# Editing a helical minibinder against a Mycobacteriales transposase

A tryptophan stood out at this site, set in a largely hydrophobic helix beside a loop bearing aspartates and a lysine. The target was a transposase family protein from Mycobacteriales, possibly a single domain of it, and the binder was a 66-residue miniprotein. All structures and outcomes here were computed, with predicted complexes judged at their interface, and none was measured.

Target: MKPTGNLVADTICRTAEIGLAITGAADAGPLTIIEATPVAVIGVCPDCGQPGKLRDHTTRQLVDLPVVGFPTRLHVKVPRFRCTAASCKRKIFQESLTCADDGSKLTYRVTRWILQRLAIDRMSVSATAKALG

Starting binder: NNYSEPEEKIMDRYMSKIKKYAKKKKKKGSLSESELIALRNMVDVLRKHMKKDDFEDFLIELLAYL

In silico complex, binder last:
């Protein structure tokens, strides 16, 4: 990993490791809010593989590792695209994040951290998914 | 998708016990081996039987105890 012209906050929070770049931060009392965007955007339709046309953005909220002991919430500005392929049934798709499953409320790394803090043996993501059902 | 009444009671009981163990570990720095085994088993049961969304909500709640 190279030292970059990224914000100091990116280094402190290790956000490049989870594919995000910080665009802002706020002290919300007992909660730290970090605004971020994905570092890399693929923008291809998951159904047909064609590049989509940028339509707008949505905010995805994720619980992440605490910063200096304070609970941290990521507000990730995620691009959404219109699929333009005439034969494709998908109309709109959202860029997936590498740091969390679609629809999840937690990053992979905070999930791992919670389980480690409980002194629970690590299981692979696949084994954990099977156990949940 | 809904839990039966007996399932809900067991889940509530396990969630309460897991929180008590997490609080004890934070206060005392450690748990006994038997307590760690019990904690792991209860988490595994919840992981297996709870909907993903509910389990994630529980994990978020646990952050306050860690």
């Amino acid at each position: 990993m190279k030292p970059t012209g990224n914000l100091v906050a990116d280094t402190i929070c290790r956000t490049a490791e989870i594919g995000l770049a910080i665009t802002g931060a706020a002290d919300a009392g007992p909660l730290t809010i970090i605004e971020a965007t994905p570092v890399a955007v693929i923008g291809v339709c998951p159904d047909c593989g064609q590049p989509g046309k940028l339509r707008d953005h949505t905010t995805r909220q994720l619980v992440d590792l605490p910063v200096v002991g304070f609970p941290t919430r990521l507000h990730v500005k995620v691009p959404r695209f219109r699929c333009t392929a005439a034969s494709c049934k998908r109309k709109i798709f959202q860029e997936s994040l590498t740091c969390a499953d679609d629809g999840s409320k937690l990053t992979y790394r905070v999930t791992r951290w919670i389980l480690q803090r409980l002194a629970i043996d690590r299981m692979s993501v696949s084994a954990t998914a099977k156990a949940l059902g | 998708n809904n839990y039966s009444e007996p399932e809900e009671k067991i889940m509530d009981r396990y969630m309460s016990k897991i929180k008590k163990y997490a609080k004890k570990k934070k206060k005392k720095g450690s748990l006994s081996e038997s307590e760690l085994i019990a904690l792991r088993n209860m988490v595994d049961v919840l992981r297996k039987h709870m909907k993903k969304d509910d389990f994630e909500d529980f994990l978020i709640e646990l952050l306050a105890y860690l």

Binder helix 3 lay against the target's Trp113 and Ile114 and offered polar side chains to loop residues Asp101, Ser104 and Lys105. Helix 2 met target Leu118 and Ile120. Edits always refer to the binder, and the starting design was the first lead.

## L39W, R40Y, I60L

L39W, R40Y and I60L underperformed the current lead by far in silico, leaving no reliable pose. Binder Leu39 had rested on target Leu118, Arg40 had grazed Ile120, and Ile60 had packed against target Val63, Lys105 and Leu106. The new aromatic rings on helix 2 may have been too bulky.

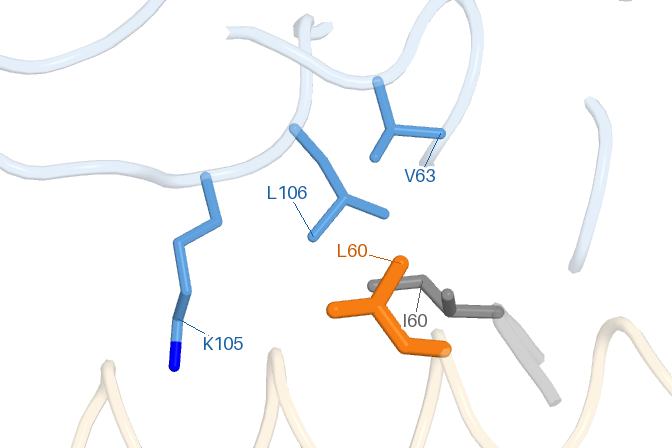
I60L beside target Val63, Lys105 and Leu106, with the old side chain gray, the new orange and the target blue. In every panel, a dashed line is a polar contact in that particular model; only those that persist from model to model count as bonds in the text.

## L39N, K48V, L59F

With L39N, K48V and L59F, the variant underperformed badly and could not be placed confidently. Binder Lys48 had no stable contact, whereas Leu39 and Leu59 had covered target Leu118 and Ile114. A short amide or rigid ring might fit those aliphatic surfaces poorly.

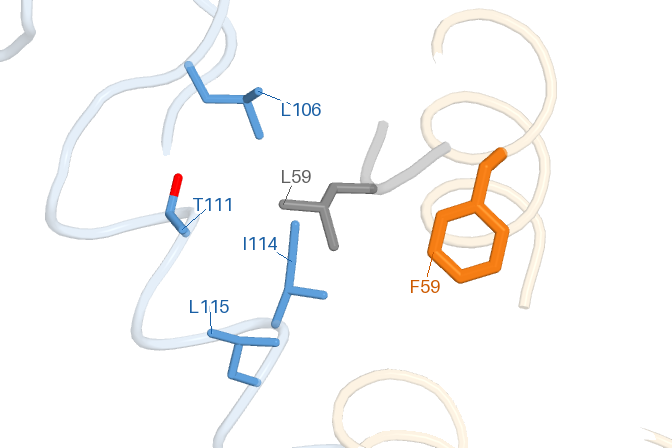
L59F, overlaid on the earlier pose, near target Leu106, Thr111, Ile114 and Leu115.

## L39Q, R47K

L39Q with R47K performed about level with the current lead. Binder Gln39 still packed on target Leu118, perhaps through its methylene groups, and Lys47 only brushed Leu115, as arginine had.

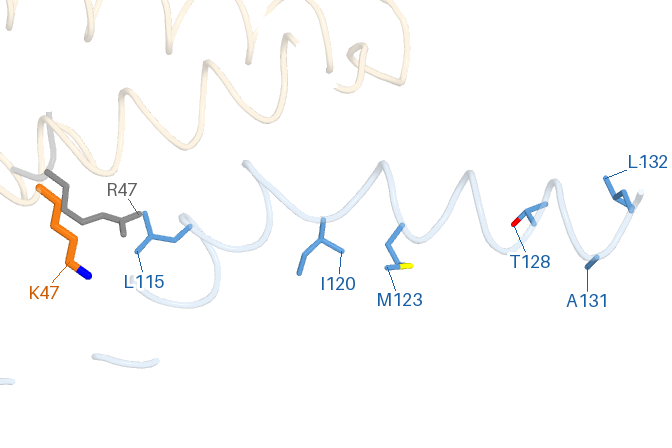
R47K near target Leu115, Ile120 and Met123.

## V43L, D53P, E56V

V43L, D53P and E56V underperformed severely, with no dependable pose. Binder Val43 had touched target Ile120, Asp53 had formed a salt bridge with Lys105, and Glu56 had hydrogen-bonded to Ser104 and the Lys105 backbone. Neither proline nor valine side chains can make those polar interactions, a plausible cause.

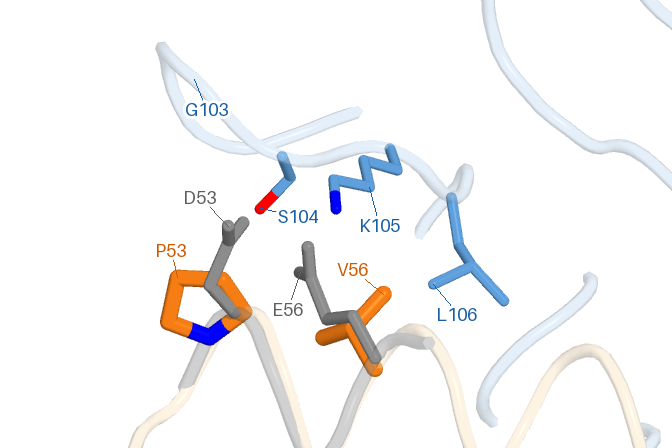
E56V and D53P, overlaid on the earlier pose, beside target Ser104, Lys105 and Leu106.

## M42Q, D53G, L63M

Combining M42Q, D53G and L63M made little difference in silico. Binder Met63 kept leucine's contacts with target Trp113 and Ile114 and also reached target Val63, Pro66 and Val110. Gly53 gave up the Lys105 salt bridge, possibly offsetting that gain. Position 42 stayed off the interface.

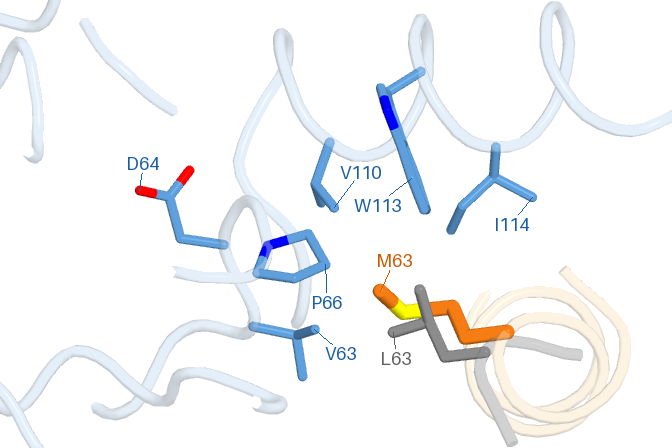
L63M among target Val63, Pro66, Val110, Trp113 and Ile114.

## K25L, L39V

K25L and L39V roughly matched the current lead. In helix 1, binder Leu25 replaced lysine's hydrogen bond to the target Arg117 backbone with packing on that residue. The smaller Val39 still reached target Leu118, suggesting some latitude at both positions.

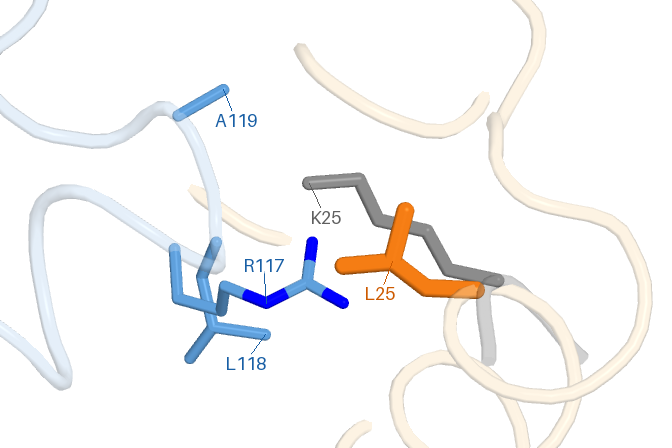
K25L beside target Arg117, Leu118 and Ala119.

## A22P, F55Y, I60L

The A22P, F55Y and I60L variant underperformed heavily, and its placement was uncertain. Binder Ala22 had scarcely met target Leu118, and Phe55 had no consistent contact. Proline may have disrupted helix 1, although reshaping Ile60 against target Val63 and Leu106 could also have mattered.

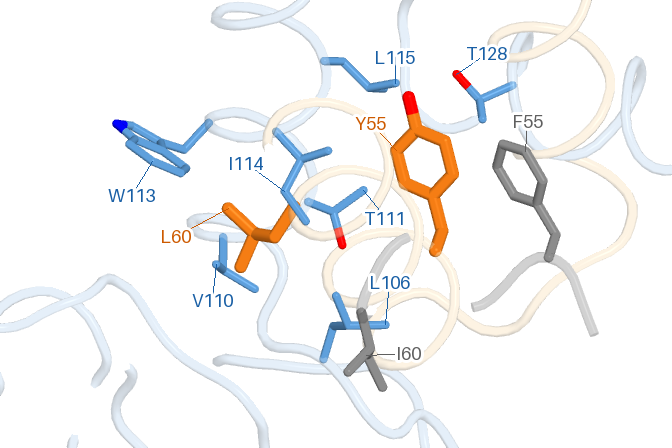
I60L and F55Y, overlaid on the earlier pose, near target Leu106, Val110 and Ile114.

## K52R, F55E, D57E

K52R, F55E and D57E together underperformed by a wide margin, without a credible pose. Binder Lys52 had paired with target Asp101, and Asp57 with target Lys105. Both edits preserved charge, so the more drastic F55E was a suspect, perhaps disturbing the binder's own packing.

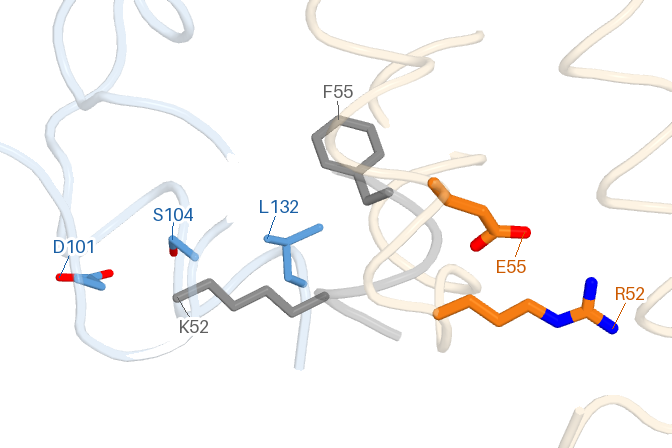
K52R and F55E, overlaid on the earlier pose, near target Asp101, Ser104 and Leu132.

## R40L, K48F

R40L with K48F greatly underperformed the current lead. Binder Leu40 packed on target Ala119, where arginine had skimmed Ile120, and position 48 remained out of contact. These contacts did not explain the drop.

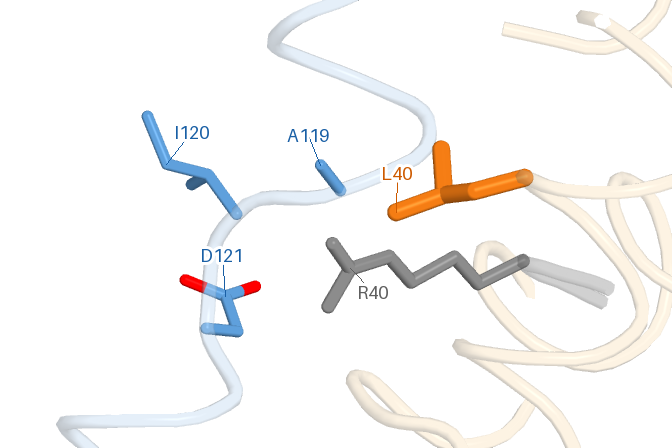
R40L beside target Ala119, Ile120 and Asp121.

## K48R, D53S, L63M

K48R, D53S and L63M outperformed the current lead in silico, and all three were carried forward. Binder Met63 again extended beyond target Trp113 and Ile114 to Val63, Pro66 and Val110, as a long, flexible side chain can. Ser53 traded the Lys105 salt bridge for a hydrogen bond, while Arg48 made no steady contact. Keeping a link to Lys105 might explain the contrast with the Gly53 variant, but no edit was isolated.

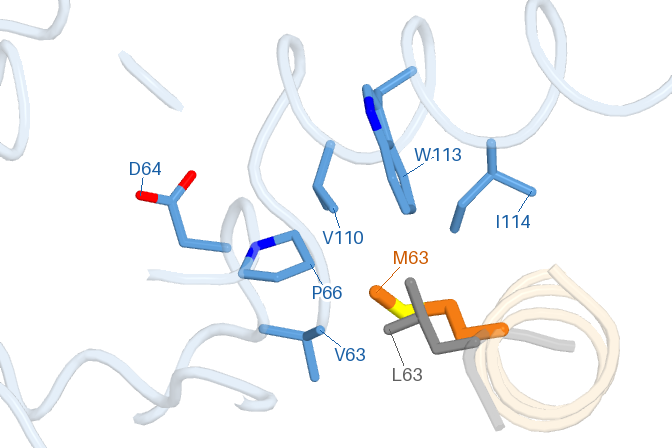
L63M against target Val63, Pro66, Val110, Trp113 and Ile114.

## V43L, I60H

V43L and I60H underperformed the current lead. Binder position 43, in this lead only grazing target Leu115 and Leu118, stayed marginal. His60 kept target Val63 but lost Lys105 and Leu106, and the Ser53 hydrogen bond disappeared. A polar ring probably suited this patch less than isoleucine.

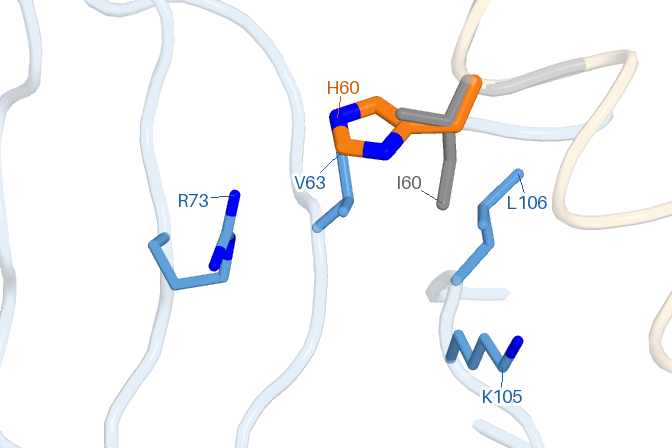
I60H near target Val63, Arg73, Lys105 and Leu106.

## K25E, L31V, E33R

K25E, L31V and E33R underperformed sharply, and the pose shifted. Binder Glu25 lost lysine's contacts with the target Arg117 backbone and Asp121. Loop residue Val31 made new backbone hydrogen bonds with target Arg122 and Ser124, while Arg33 in helix 2 made only glancing contacts. The charge reversals may have favored a poorer arrangement.

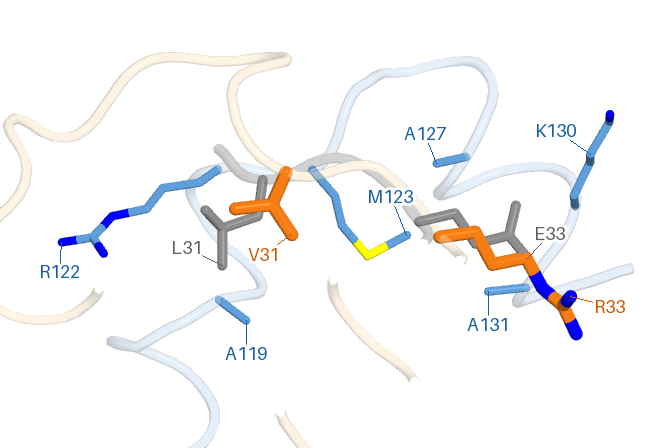
L31V and E33R near target Arg122, Ala127 and Lys130, with the old binder overlaid on the new pose.

## A22M, S32E, K52L

A22M, S32E and K52L underperformed by a long way. Binder Leu52 could not keep lysine's bonds to target Asp101 and Ser104, and loop residue 32 lost its faint touch on Arg122. Met22 reached target Leu118, but binder Leu39 and Leu66 left it, so methionine may have crowded them out.

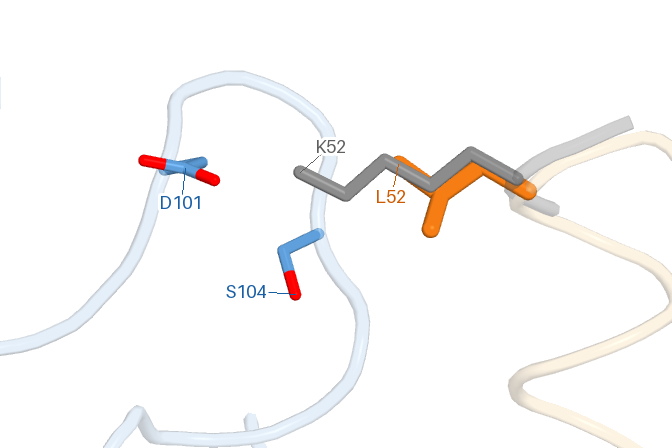
K52L near target Asp101 and Ser104.

## S53Q, L59I

The pair S53Q and L59I fell far short of the current lead. Binder Gln53 bonded to the target Gly103 backbone instead of Lys105. Ile59 added Leu106 to its Ile114 contact, but binder Met63 lost Pro66 and Trp113, suggesting that helix 3 sat less well.

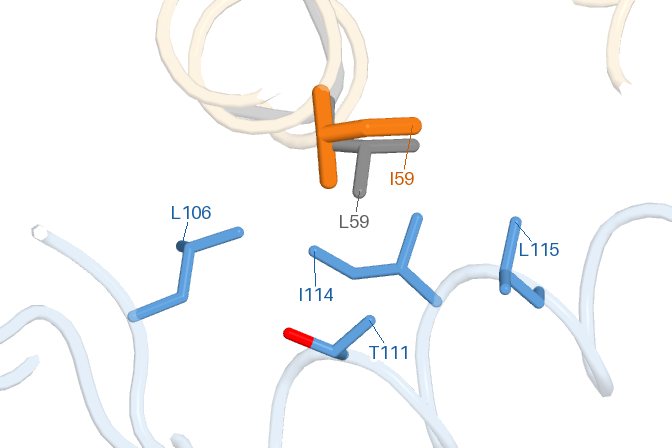
L59I among target Leu106, Thr111, Ile114 and Leu115.

## V43Y, E56R, L66V

V43Y, E56R and L66V underperformed drastically and yielded no trustworthy pose. Binder Val43 had been peripheral, but Glu56 had gripped target Ser104 through Leu106, and terminal Leu66 had covered Ile114, Arg117 and Leu118. Placing a positive charge beside Lys105 may have hurt, as may either change in hydrophobic bulk.

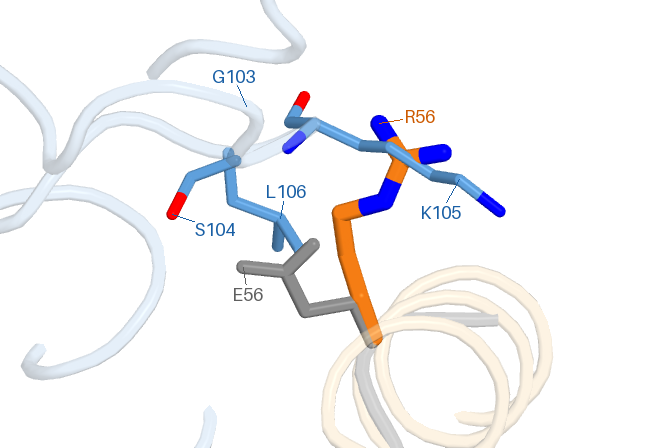
E56R, overlaid on the earlier pose, beside target Ser104, Lys105 and Leu106.

## V43M, K52R

V43M with K52R outperformed the current lead, and both edits were kept. Binder Met43 packed on target Ile120, which Leu39 now reached too. Arg52 exchanged lysine's bonds to target Asp101 and Ser104 for a hydrogen bond to the Asp102 backbone and packing on Ser104. Longer reach could have helped at either position.

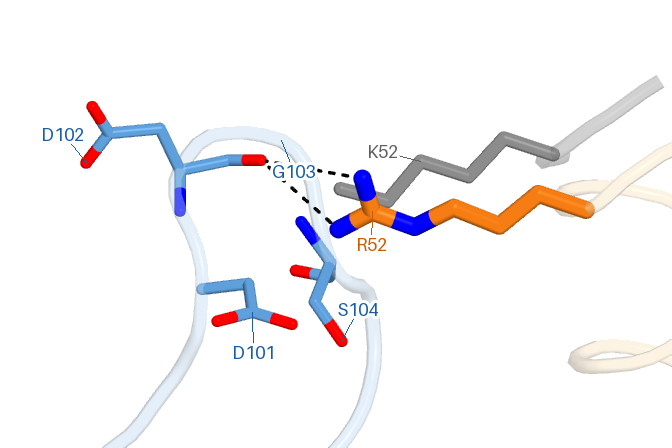
K52R beside target Asp101, Asp102, Gly103 and Ser104.

## S53E, M63L

S53E and M63L underperformed in silico. Binder Glu53 formed a salt bridge with target Lys105 in place of serine's hydrogen bond, while Leu63 retreated to Trp113 and Ile114. The lost packing on target Val63, Pro66 and Val110 seemed the likelier cause.

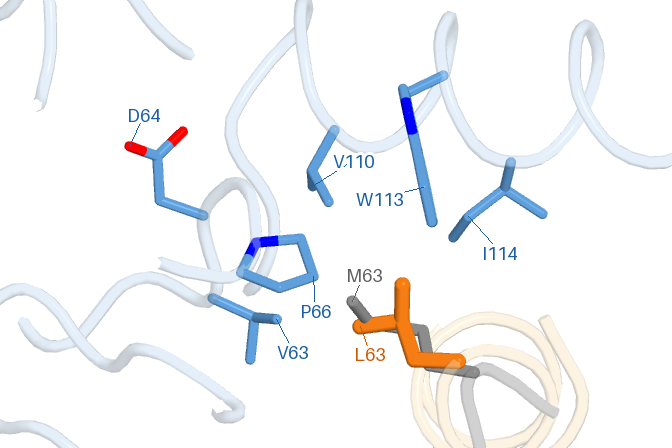
M63L among target Val63, Pro66, Val110, Trp113 and Ile114.

## M43I, L59N

M43I plus L59N underperformed the current lead substantially. Binder Ile43 only skimmed target Leu118 and Ile120, losing methionine's packing. Asn59 still touched Ile114, but a polar amide against that hydrocarbon surface was probably costly.

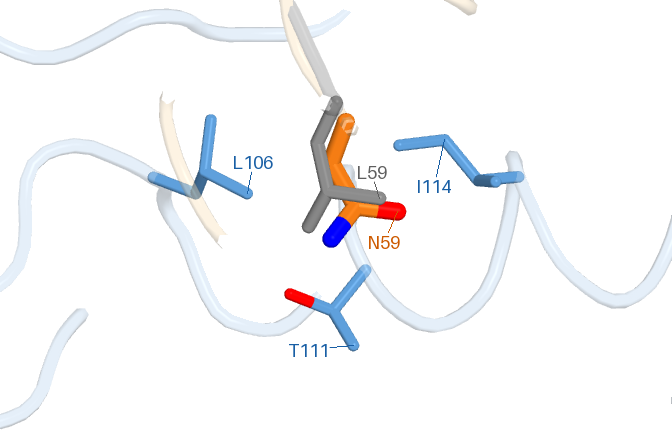
L59N near target Leu106, Thr111 and Ile114.

## The resulting design

The best design carried V43M, K48R, K52R, D53S and L63M. It far outperformed the start in silico, with a confidently predicted interface.

Final binder: NNYSEPEEKIMDRYMSKIKKYAKKKKKKGSLSESELIALRNMMDVLRRHMKRSDFEDFLIELMAYL

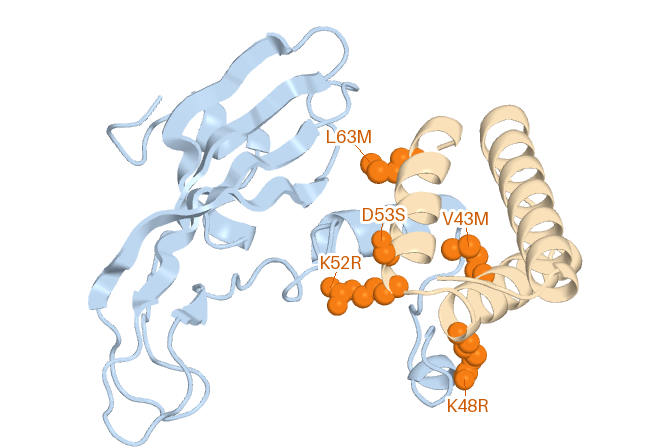
The final complex, with the target pale blue, the binder pale orange and side chains differing from the start as orange spheres.

## What the predictions favor

The predictions favored flexible or aliphatic side chains over the target's hydrophobic surface: binder Met63 spanning Val63, Pro66, Val110, Trp113 and Ile114, Leu59 on Ile114, Ile60 on Val63 and Leu106, Met43 on Ile120, and Leu66 along Trp113 to Leu118. Binder position 39, on Leu118, tolerated glutamine or valine, and position 25, by Arg117, tolerated leucine.

At the target's polar loop, they favored binder Arg52 for the Asp102 backbone, Ser53 and Asp57 for Lys105, and Glu56 for Ser104 and the Lys105 backbone.

Since edits always came in groups, the cautions are inferences. The predictions disfavored variants with helical prolines, aromatic residues at 39, 40, 43 or 59, polar residues at 59 or 60, charge reversals at 25, 33 or 56, or loss of the polar side chains at 52 and 56.